# Shaping a Minibinder for a RelE/ParE Family Toxin

Our target was a type II toxin-antitoxin system RelE/ParE family toxin.

Target sequence: MEKRFEVVFLEQAIDFMSKVDKKAKAKIYYNLDKAKLGLDPKLFKKLTDDIWEFRTKYAGLQYRLFAFWDRTGKTETLVILTHGMVKKTDKVPKAEIEKAKQIRTEYFEQ

Starting binder sequence: HPLTPAQLERLERRQLRRLGADTIDAILAAVRRITDANPGRSESRKLDKQAPAIDALQRKRRAAKRRILRAFDRARQ

Modelled complex:
């Protein structure tokens, strides 16, 4: 199957992954690859008009990687990963969504 | 003619972005390769094989990042 987009990890997303357990990290990357191929729509969902999330469940924990689309390139569509969290409640905190929005603003201003 | 501080910052960001992108591509390729090579294995067994491959690629990235940062620090002197 053809890829739908390429992924780019910003520094805070890299930092989050450095703290994730090794097997959970592998599962997260596995799910990212599946989402790039469009194989499971539950893995990559829209949160707001601008902010999306990659979802991974592993060993009783729910992981979120927040992202936004960059379609400004002529040859590739990018999904830019801002940061991640382990979800502790039923809802993604508004503060995490606002953090992703702030990172998106800084990305496009550079 | 030496590069300006702004030009050095731009080049450094570009090299770090390329290193990051190359590392992610390598990780995803390794994850897919190990998945495809082990079709009869449980998810847990596949993850056991993938984890050390991911760790090795991340170590390689950290070493390369240090090299890039040092090179640009020297260029600013």
């Amino acid at each position: 199957m053809e890829k739908r987009f390429e992924v780019v990890f910003l520094e805070q997303a890299i930092d989050f992954m450095s703290k994730v357990d090794k097997k959970a990290k592998a599962k997260i990357y596995y799910n990212l690859d599946k989402a790039k191929l469009g194989l499971d729509p539950k893995l990559f969902k829209k949160l707001t008009d601008d902010i999306w999330e990659f979802r991974t469940k592993y060993a009783g924990l729910q992981y979120r990687l927040f992202a936004f689309w960059d379609r400004t390139g002529k040859t590739e569509t990018l999904v830019i990963l801002t940061h991640g969290m382990v979800k502790k409640t039923d809802k993604v905190p508004k503060a995490e969504i606002e953090k992703a929005k702030q990172i998106r603003t800084e990305y496009f201003e550079q | 003619h030496p590069l300006t501080p702004a030009q050095l910052e731009r080049l450094e960001r570009r090299q770090l972005r390329r290193l990051g992108a190359d590392t992610i591509d390598a990780i995803l390729a390794a994850v897919r390769r190990i998945t495809d090579a082990n079709p009869g294995r449980s998810e847990s067994r596949k993850l056991d094989k993938q984890a050390p491959a991911i760790d090795a690629l991340q170590r390689k990235r950290r070493a390369a990042k240090r090299r890039i940062l040092r090179a640009f620090d020297r260029a600013r002197q």

The structures here were modeled and the binding outcomes predicted from them, with nothing measured.

## The two binder helices and their partners

We begin with a round combining I24P, R32M and K65R. Their predicted effect on binding was severely detrimental. In the starting binder, Ile24 packed against target Phe9 and Tyr29, while Arg32 and Lys65 formed salt bridges with target Asp33 and Glu11, respectively. The variant could not be placed reliably. Proline may have kinked the first helix, though we cannot separate the three substitutions.

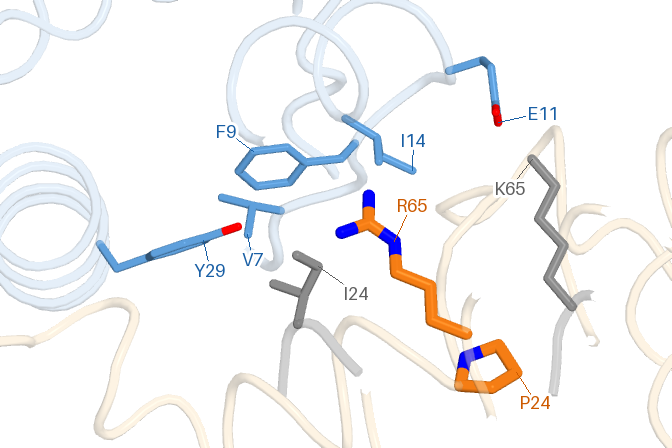
I24P and K65R, laid onto the earlier pose near target Phe9, Glu11 and Tyr29, with old side chains gray, new ones orange and target residues blue. Each close-up shows one of several predicted models, with close polar atoms joined by dashes; only those that persist from model to model count as bonds in the text.

For the binder carrying V31W and L47I, predicted association was strongly disfavored relative to the start. Binder Val31 had rested on target Tyr30, and binder Leu47 against target Ala26, Lys27 and Tyr58. No dependable pose emerged. Tryptophan's bulk or isoleucine's branching near the backbone might have spoiled that fit.

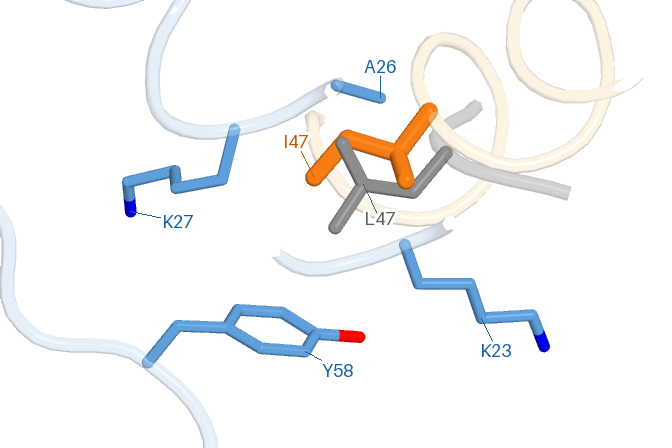
L47I beside target Lys23, Ala26, Lys27 and Tyr58.

In round three, L28Y, S44A and R61K seemed to diminish predicted affinity sharply. Binder position 28 traded target Tyr29 for Phe9, Leu32, Asp33 and Lys36. Meanwhile, binder Ala44 lacked serine's hydrogen bond to target Lys23, and binder Lys61 only grazed target Ile14, where arginine had packed. The tyrosine's wider reach apparently did not offset those losses.

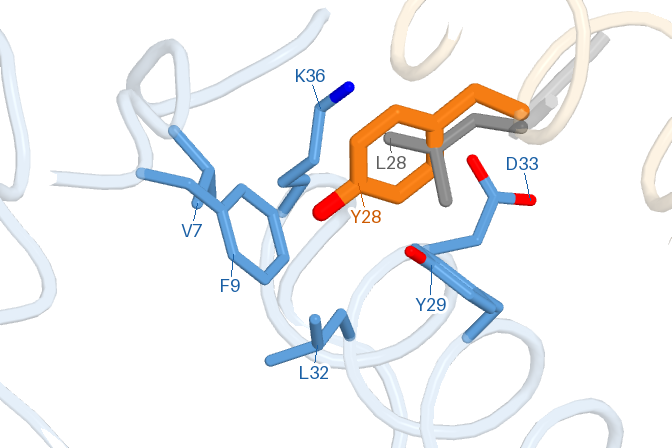
L28Y among target Phe9, Tyr29, Leu32, Asp33 and Lys36.

Within the binder, I27M, A51D and D55Y greatly decreased computed affinity. Binder Ile27 had leaned on target Tyr29, and binder Ala51 and Asp55 on target Lys22. With no trustworthy placement for the variant, the contacts could not tell us which substitution mattered.

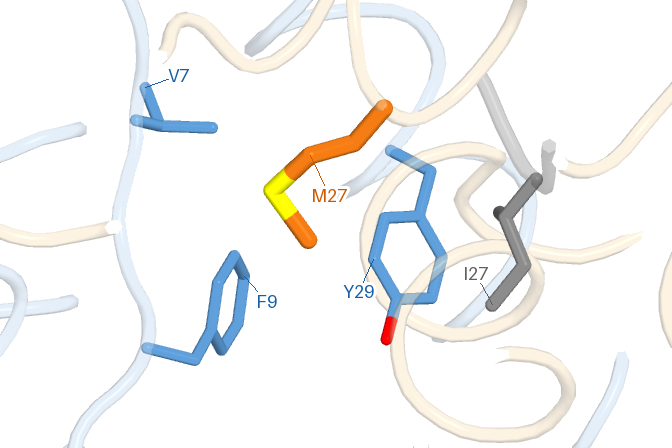
I27M, laid onto the earlier pose near target Val7, Phe9 and Tyr29.

Next came D25A, S44A and D55L, which were predicted to hinder binding badly. Replacing binder Asp25 removed a like charge near target Glu6, ordinarily a welcome change. But the binder also gave up the side chains touching target Lys23 and Lys22, and its pose became uncertain. Any relief from repulsion was presumably outweighed.

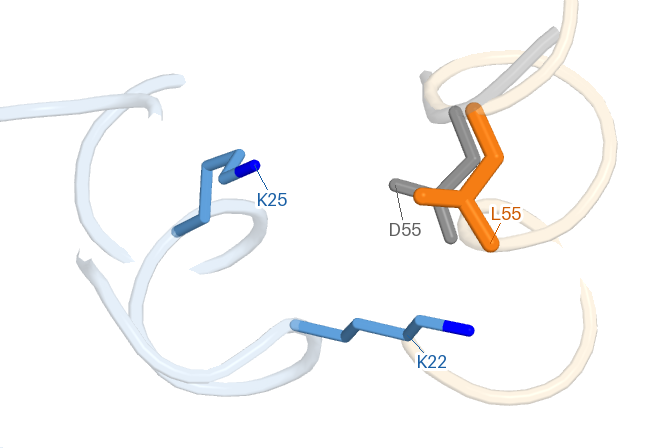
D55L, laid onto the earlier pose near target Lys22 and Lys25.

In round six, the effect of L28G, S44D and D55A on modeled binding was highly detrimental. Binder Gly28 only brushed target Tyr29, and binder Ala55 lost target Lys22. The binder shifted, its Asp44 forming a salt bridge with target Lys27 and lying against target Tyr58. Removing the leucine may have loosened an anchor for the first helix.

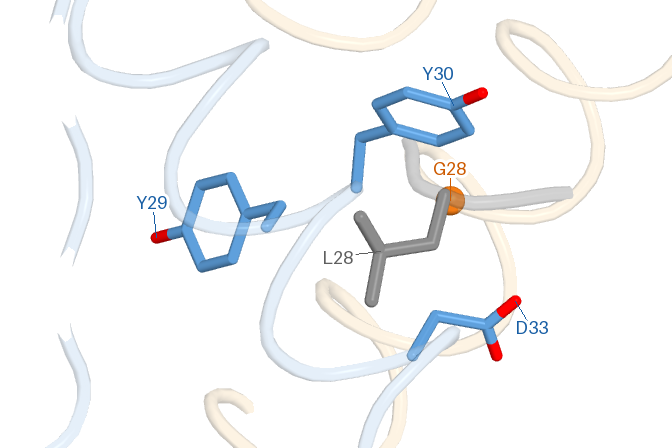
L28G near target Tyr29, Tyr30 and Asp33, with the old binder laid onto the new pose.

With R17A, L28R and D48G, predicted association was heavily disfavored relative to the start, still the best design so far. The binder lost its faint touch on target Gln110 and the salt bridge from its Asp48 to target Lys23. It adopted a different pose, its Arg28 pairing with target Asp70. A charge may have been poorly suited to the leucine's place against target Tyr29.

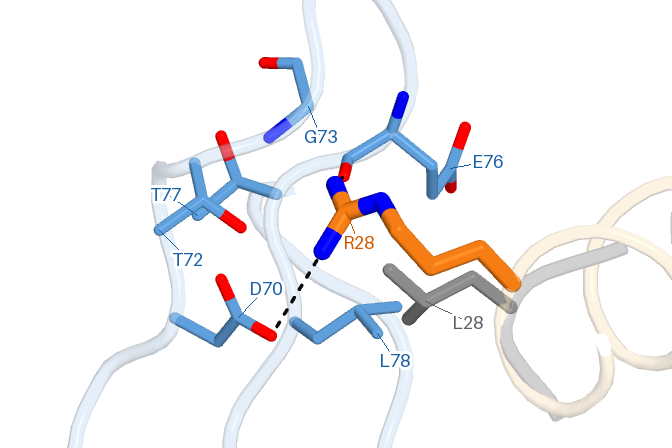
L28R near target Asp70, Gly73, Glu76 and Leu78, with the old binder laid onto the new pose.

## The second helix and the target's lysines

Round eight brought S44D, D55E and Q58E, which seemed to enhance predicted affinity. Hydrogen bonds became salt bridges, from binder Asp44 to target Lys23 and from binder Glu58 to target Lys25. Binder Glu55 still lay against target Lys22. Matching acids to this positive patch was the likely benefit, although no substitution was tested alone. All three were carried forward.

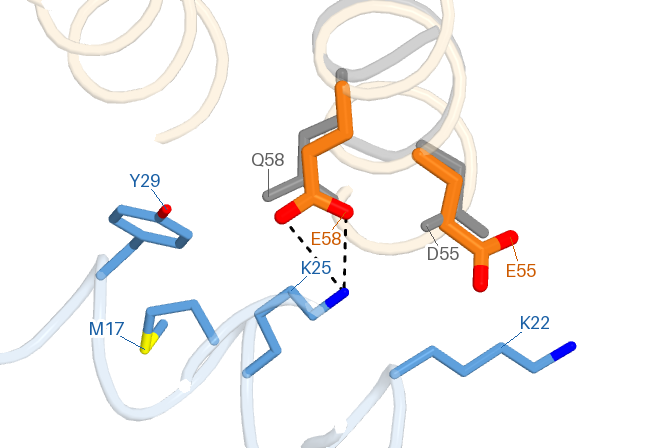
Q58E and D55E beside target Met17, Lys22, Lys25 and Tyr29.

Within that binder, R45V and E55D increased predicted affinity. Binder position 45 had no lasting target contact before or after, and the restored Asp55 only skimmed target Lys22, so the direct contacts did not explain the gain. Elsewhere, binder Glu43 and Leu47 settled against target Tyr30 as binder Thr35 eased away, and binder Val31 reached target Asp33. This became the best design so far.

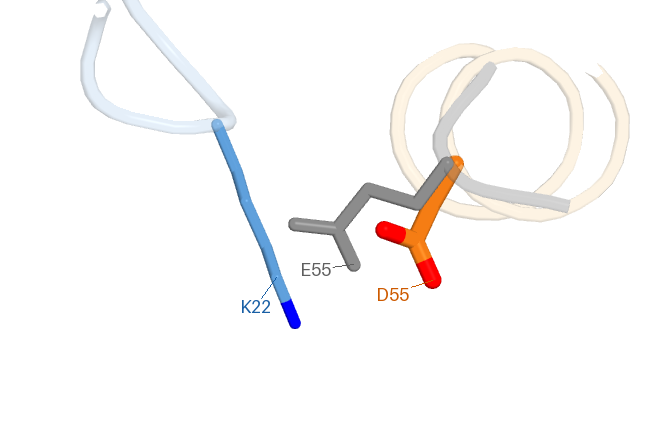
E55D beside target Lys22.

For this binder, D48Y and I54A were expected to hinder binding severely. Binder Asp48 had paired with target Lys23, and binder Ile54 had nestled against target Lys25, Ala26 and Tyr29. The variant had no convincing pose. Losing the charge, the hydrophobic bulk or both could account for that.

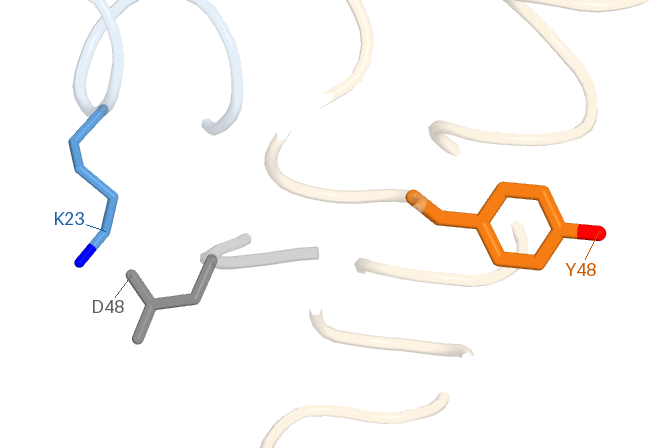
D48Y, laid onto the earlier pose beside target Lys23.

In round eleven, the computed effect of L28N, D48S and R61Y on binding was strongly detrimental. Binder Asn28 scarcely reached target Tyr29, and binder Ser48 offered target Lys23 only a hydrogen bond. Binder Tyr61 kept the packing on target Ile14 but lost arginine's salt bridge to target Glu11. Both packing and charge pairing appeared to suffer.

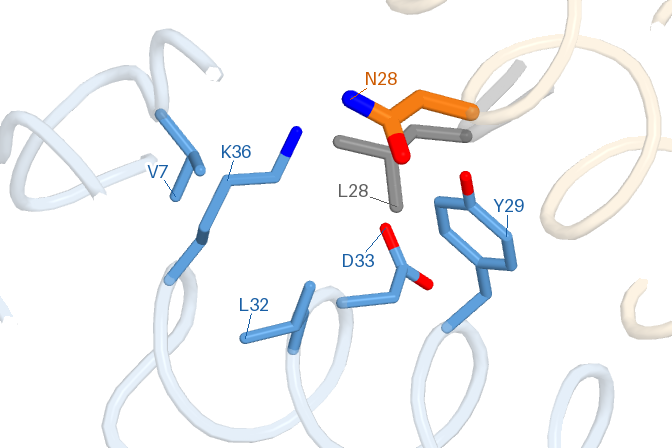
L28N among target Val7, Tyr29, Leu32, Asp33 and Lys36.

For the binder carrying A37K and D48E, predicted association was about on par with the best design so far. Binder position 37 still made no steady contact, and binder Glu48 preserved the salt bridge to target Lys23, suggesting that either acid could serve. Bridges from binder Asp44 to target Lys23 and binder Arg61 to target Glu11 dropped away. Neither substitution was kept.

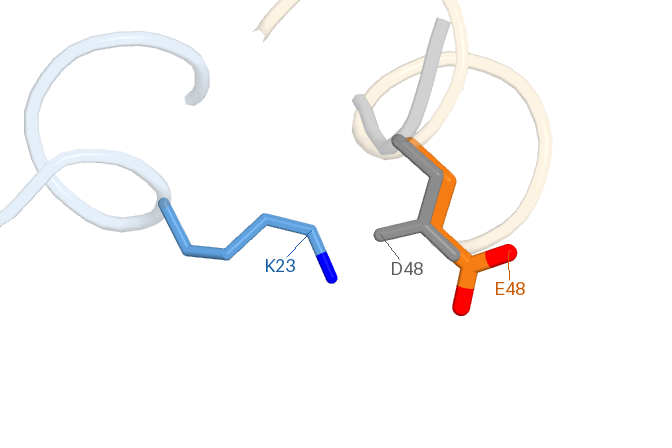
D48E beside target Lys23.

## The surface around target Ala26

In round thirteen, D44P and L47F seemed to diminish modeled affinity. Binder Pro44 gave up the salt bridge to target Lys23. Binder Phe47 still covered target Ala26, Lys27 and Tyr30 and reached Tyr58, but binder Glu43 lost its packing on target Lys27 and Tyr30. The larger ring or the proline may have disturbed that neighbor.

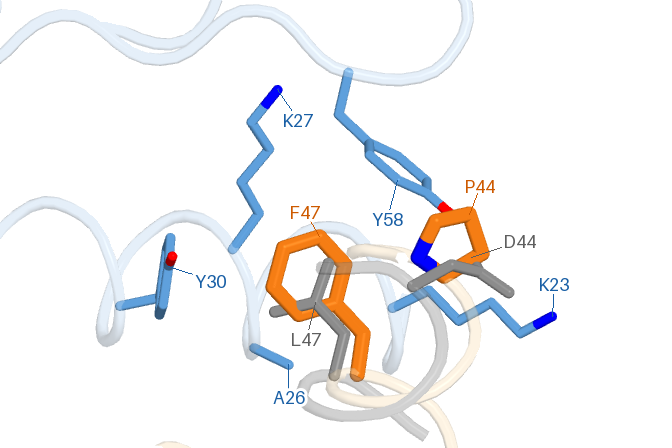
L47F and D44P near target Lys23, Ala26, Lys27, Tyr30 and Tyr58.

Together, T35I, D44W and L47D greatly decreased the binder's predicted affinity. Binder Ile35 gained packing on target Tyr30 and Asp33, but binder Trp44 found no steady partner, and binder Asp47 hardly met the surface leucine had covered. A short, charged side chain is costly to bury, which plausibly contributed.

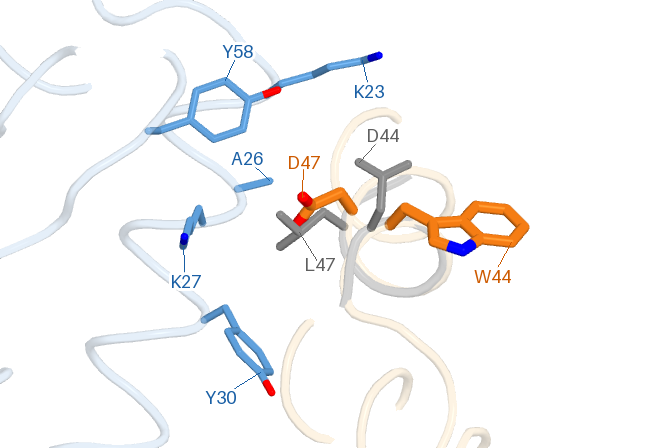
L47D and D44W near target Lys23, Ala26, Lys27, Tyr30 and Tyr58.

The next pair, D44E and I54F, was predicted to hinder binding. Binder Glu44 retained the salt bridge to target Lys23. Binder Phe54 kept target Ala26 and Tyr29 but lost isoleucine's contact with target Lys25. We might infer that shape mattered here as well as hydrophobicity, though the longer acid could also have played a part.

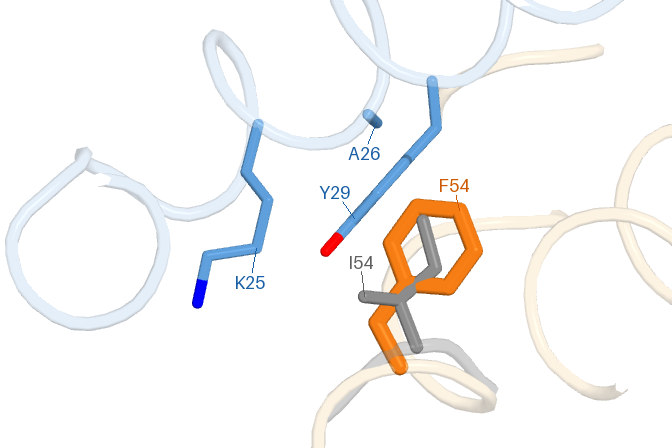
I54F against target Lys25, Ala26 and Tyr29.

In round sixteen, the effect of D48S and D55S on predicted binding was very detrimental. Binder Asp48 had bridged to target Lys23, while binder Asp55 had sat at the edge of contact with target Lys22. With both acids gone, the pose was unresolved, perhaps because attraction to the lysine patch had weakened.

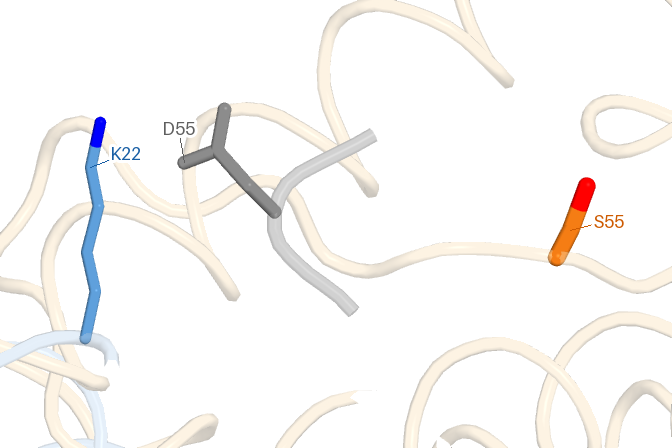
D55S, laid onto the earlier pose beside target Lys22.

## The target's strand and nearby acids

For the binder carrying R17Q and I24G, predicted association was favored over the best design so far, which dated from round nine. Where arginine had lacked a steady partner, binder Gln17 hydrogen-bonded to the backbone of target Phe9 and Glu11 and packed against target Leu10. Binder Gly24 surrendered isoleucine's packing on target Phe9 and Tyr29.

Elsewhere, binder Leu28 reached target Val7, and binder Arg61 and Lys65 gained salt bridges to target Asp15, while binder Asp44 lost its bridge to target Lys23. Glycine may have made room for the helix to settle and the glutamine's amide to engage the backbone, but neither substitution was isolated. Both were carried forward.

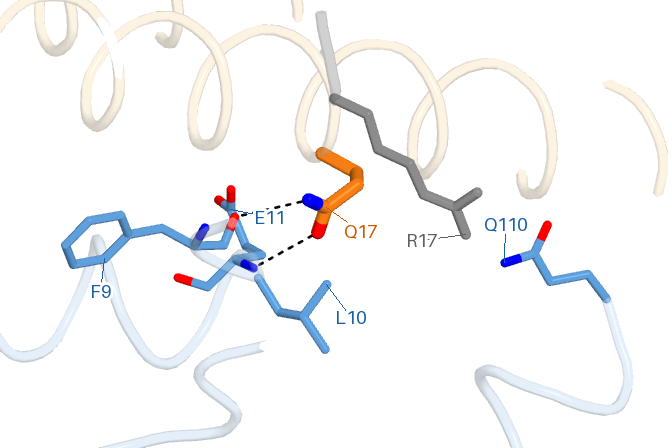
R17Q with target Phe9, Leu10, Glu11 and Gln110.

In round eighteen, A21D, R32V and R61H seemed to diminish computed affinity steeply. Binder position 21 remained in glancing contact with target Val8 and Phe9. Binder Val32 still packed on target Asp33, and binder His61 on target Ile14, but the arginines' salt bridges to target Asp33, Glu11 and Asp15 were gone. Packing apparently could not stand in for charge.

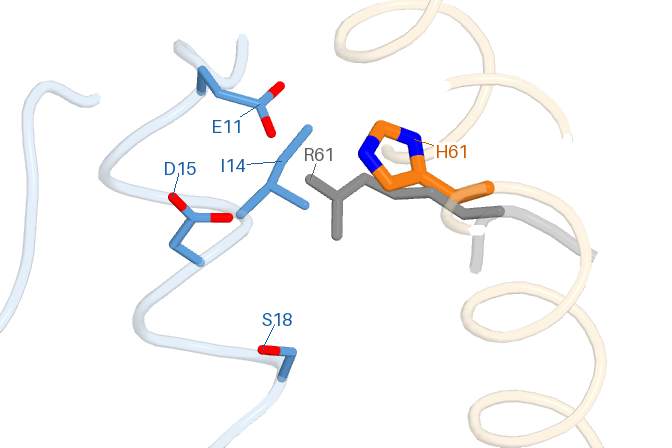
R61H near target Glu11, Ile14, Asp15 and Ser18.

Within the binder, I27K, E58D and K65H greatly decreased predicted affinity. Binder Lys27 stayed against target Tyr29 and added a hydrogen bond. Binder Asp58 kept the salt bridge to target Lys25 without glutamate's packing, and binder His65 lost target Glu11 and Asp15. Binder Gln17 also let go of the target's backbone, suggesting that the disturbance spread beyond the substituted positions.

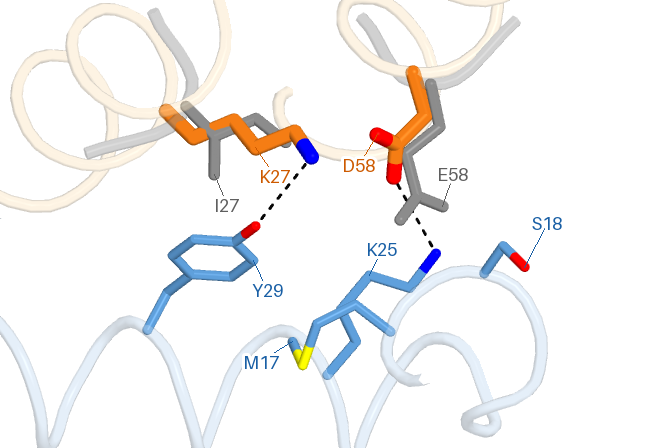
E58D and I27K near target Met17, Ser18, Lys25 and Tyr29.

## The interface as a whole

The best design overall came from round seventeen and was predicted to bind far better than the start. It carried R17Q, I24G, S44D, R45V and Q58E, with position 55 back at its original aspartate.

Final binder sequence: HPLTPAQLERLERRQLQRLGADTGDAILAAVRRITDANPGRSEDVKLDKQAPAIDALERKRRAAKRRILRAFDRARQ

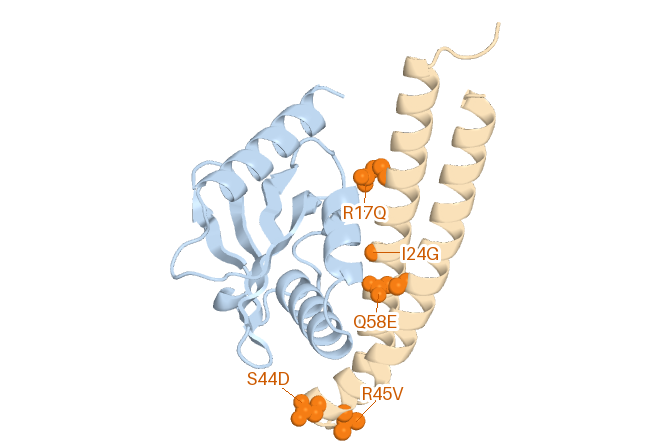
The final complex, with the target pale blue, the binder pale orange and side chains that differ from the start as orange spheres.

So what did this target want from a binder? The predictions favored an aliphatic center, with binder Ile27, Leu28, Val31, Leu47 and Ile54 covering target Ala26, Tyr29 and Tyr30. Beside the target's strand, they favored binder Gln17 for backbone hydrogen bonds, in company with a small residue, Gly24.

Around that center, they favored complementary charge. Binder Glu43 and Glu58 met target Lys27 and Lys25, binder Arg32 met target Asp33, and binder Arg61 and Lys65 met target Glu11 and Asp15. Acids at binder positions 44, 48 and 55 also seemed to suit the lysine patch, although they were not among the final design's steady contacts.

The predictions disfavored variants that put aromatic, polar or very small residues into the aliphatic center, placed proline in a helix, or removed those complementary charges. Because the substitutions came in groups, these patterns were better supported than the verdict on any single residue.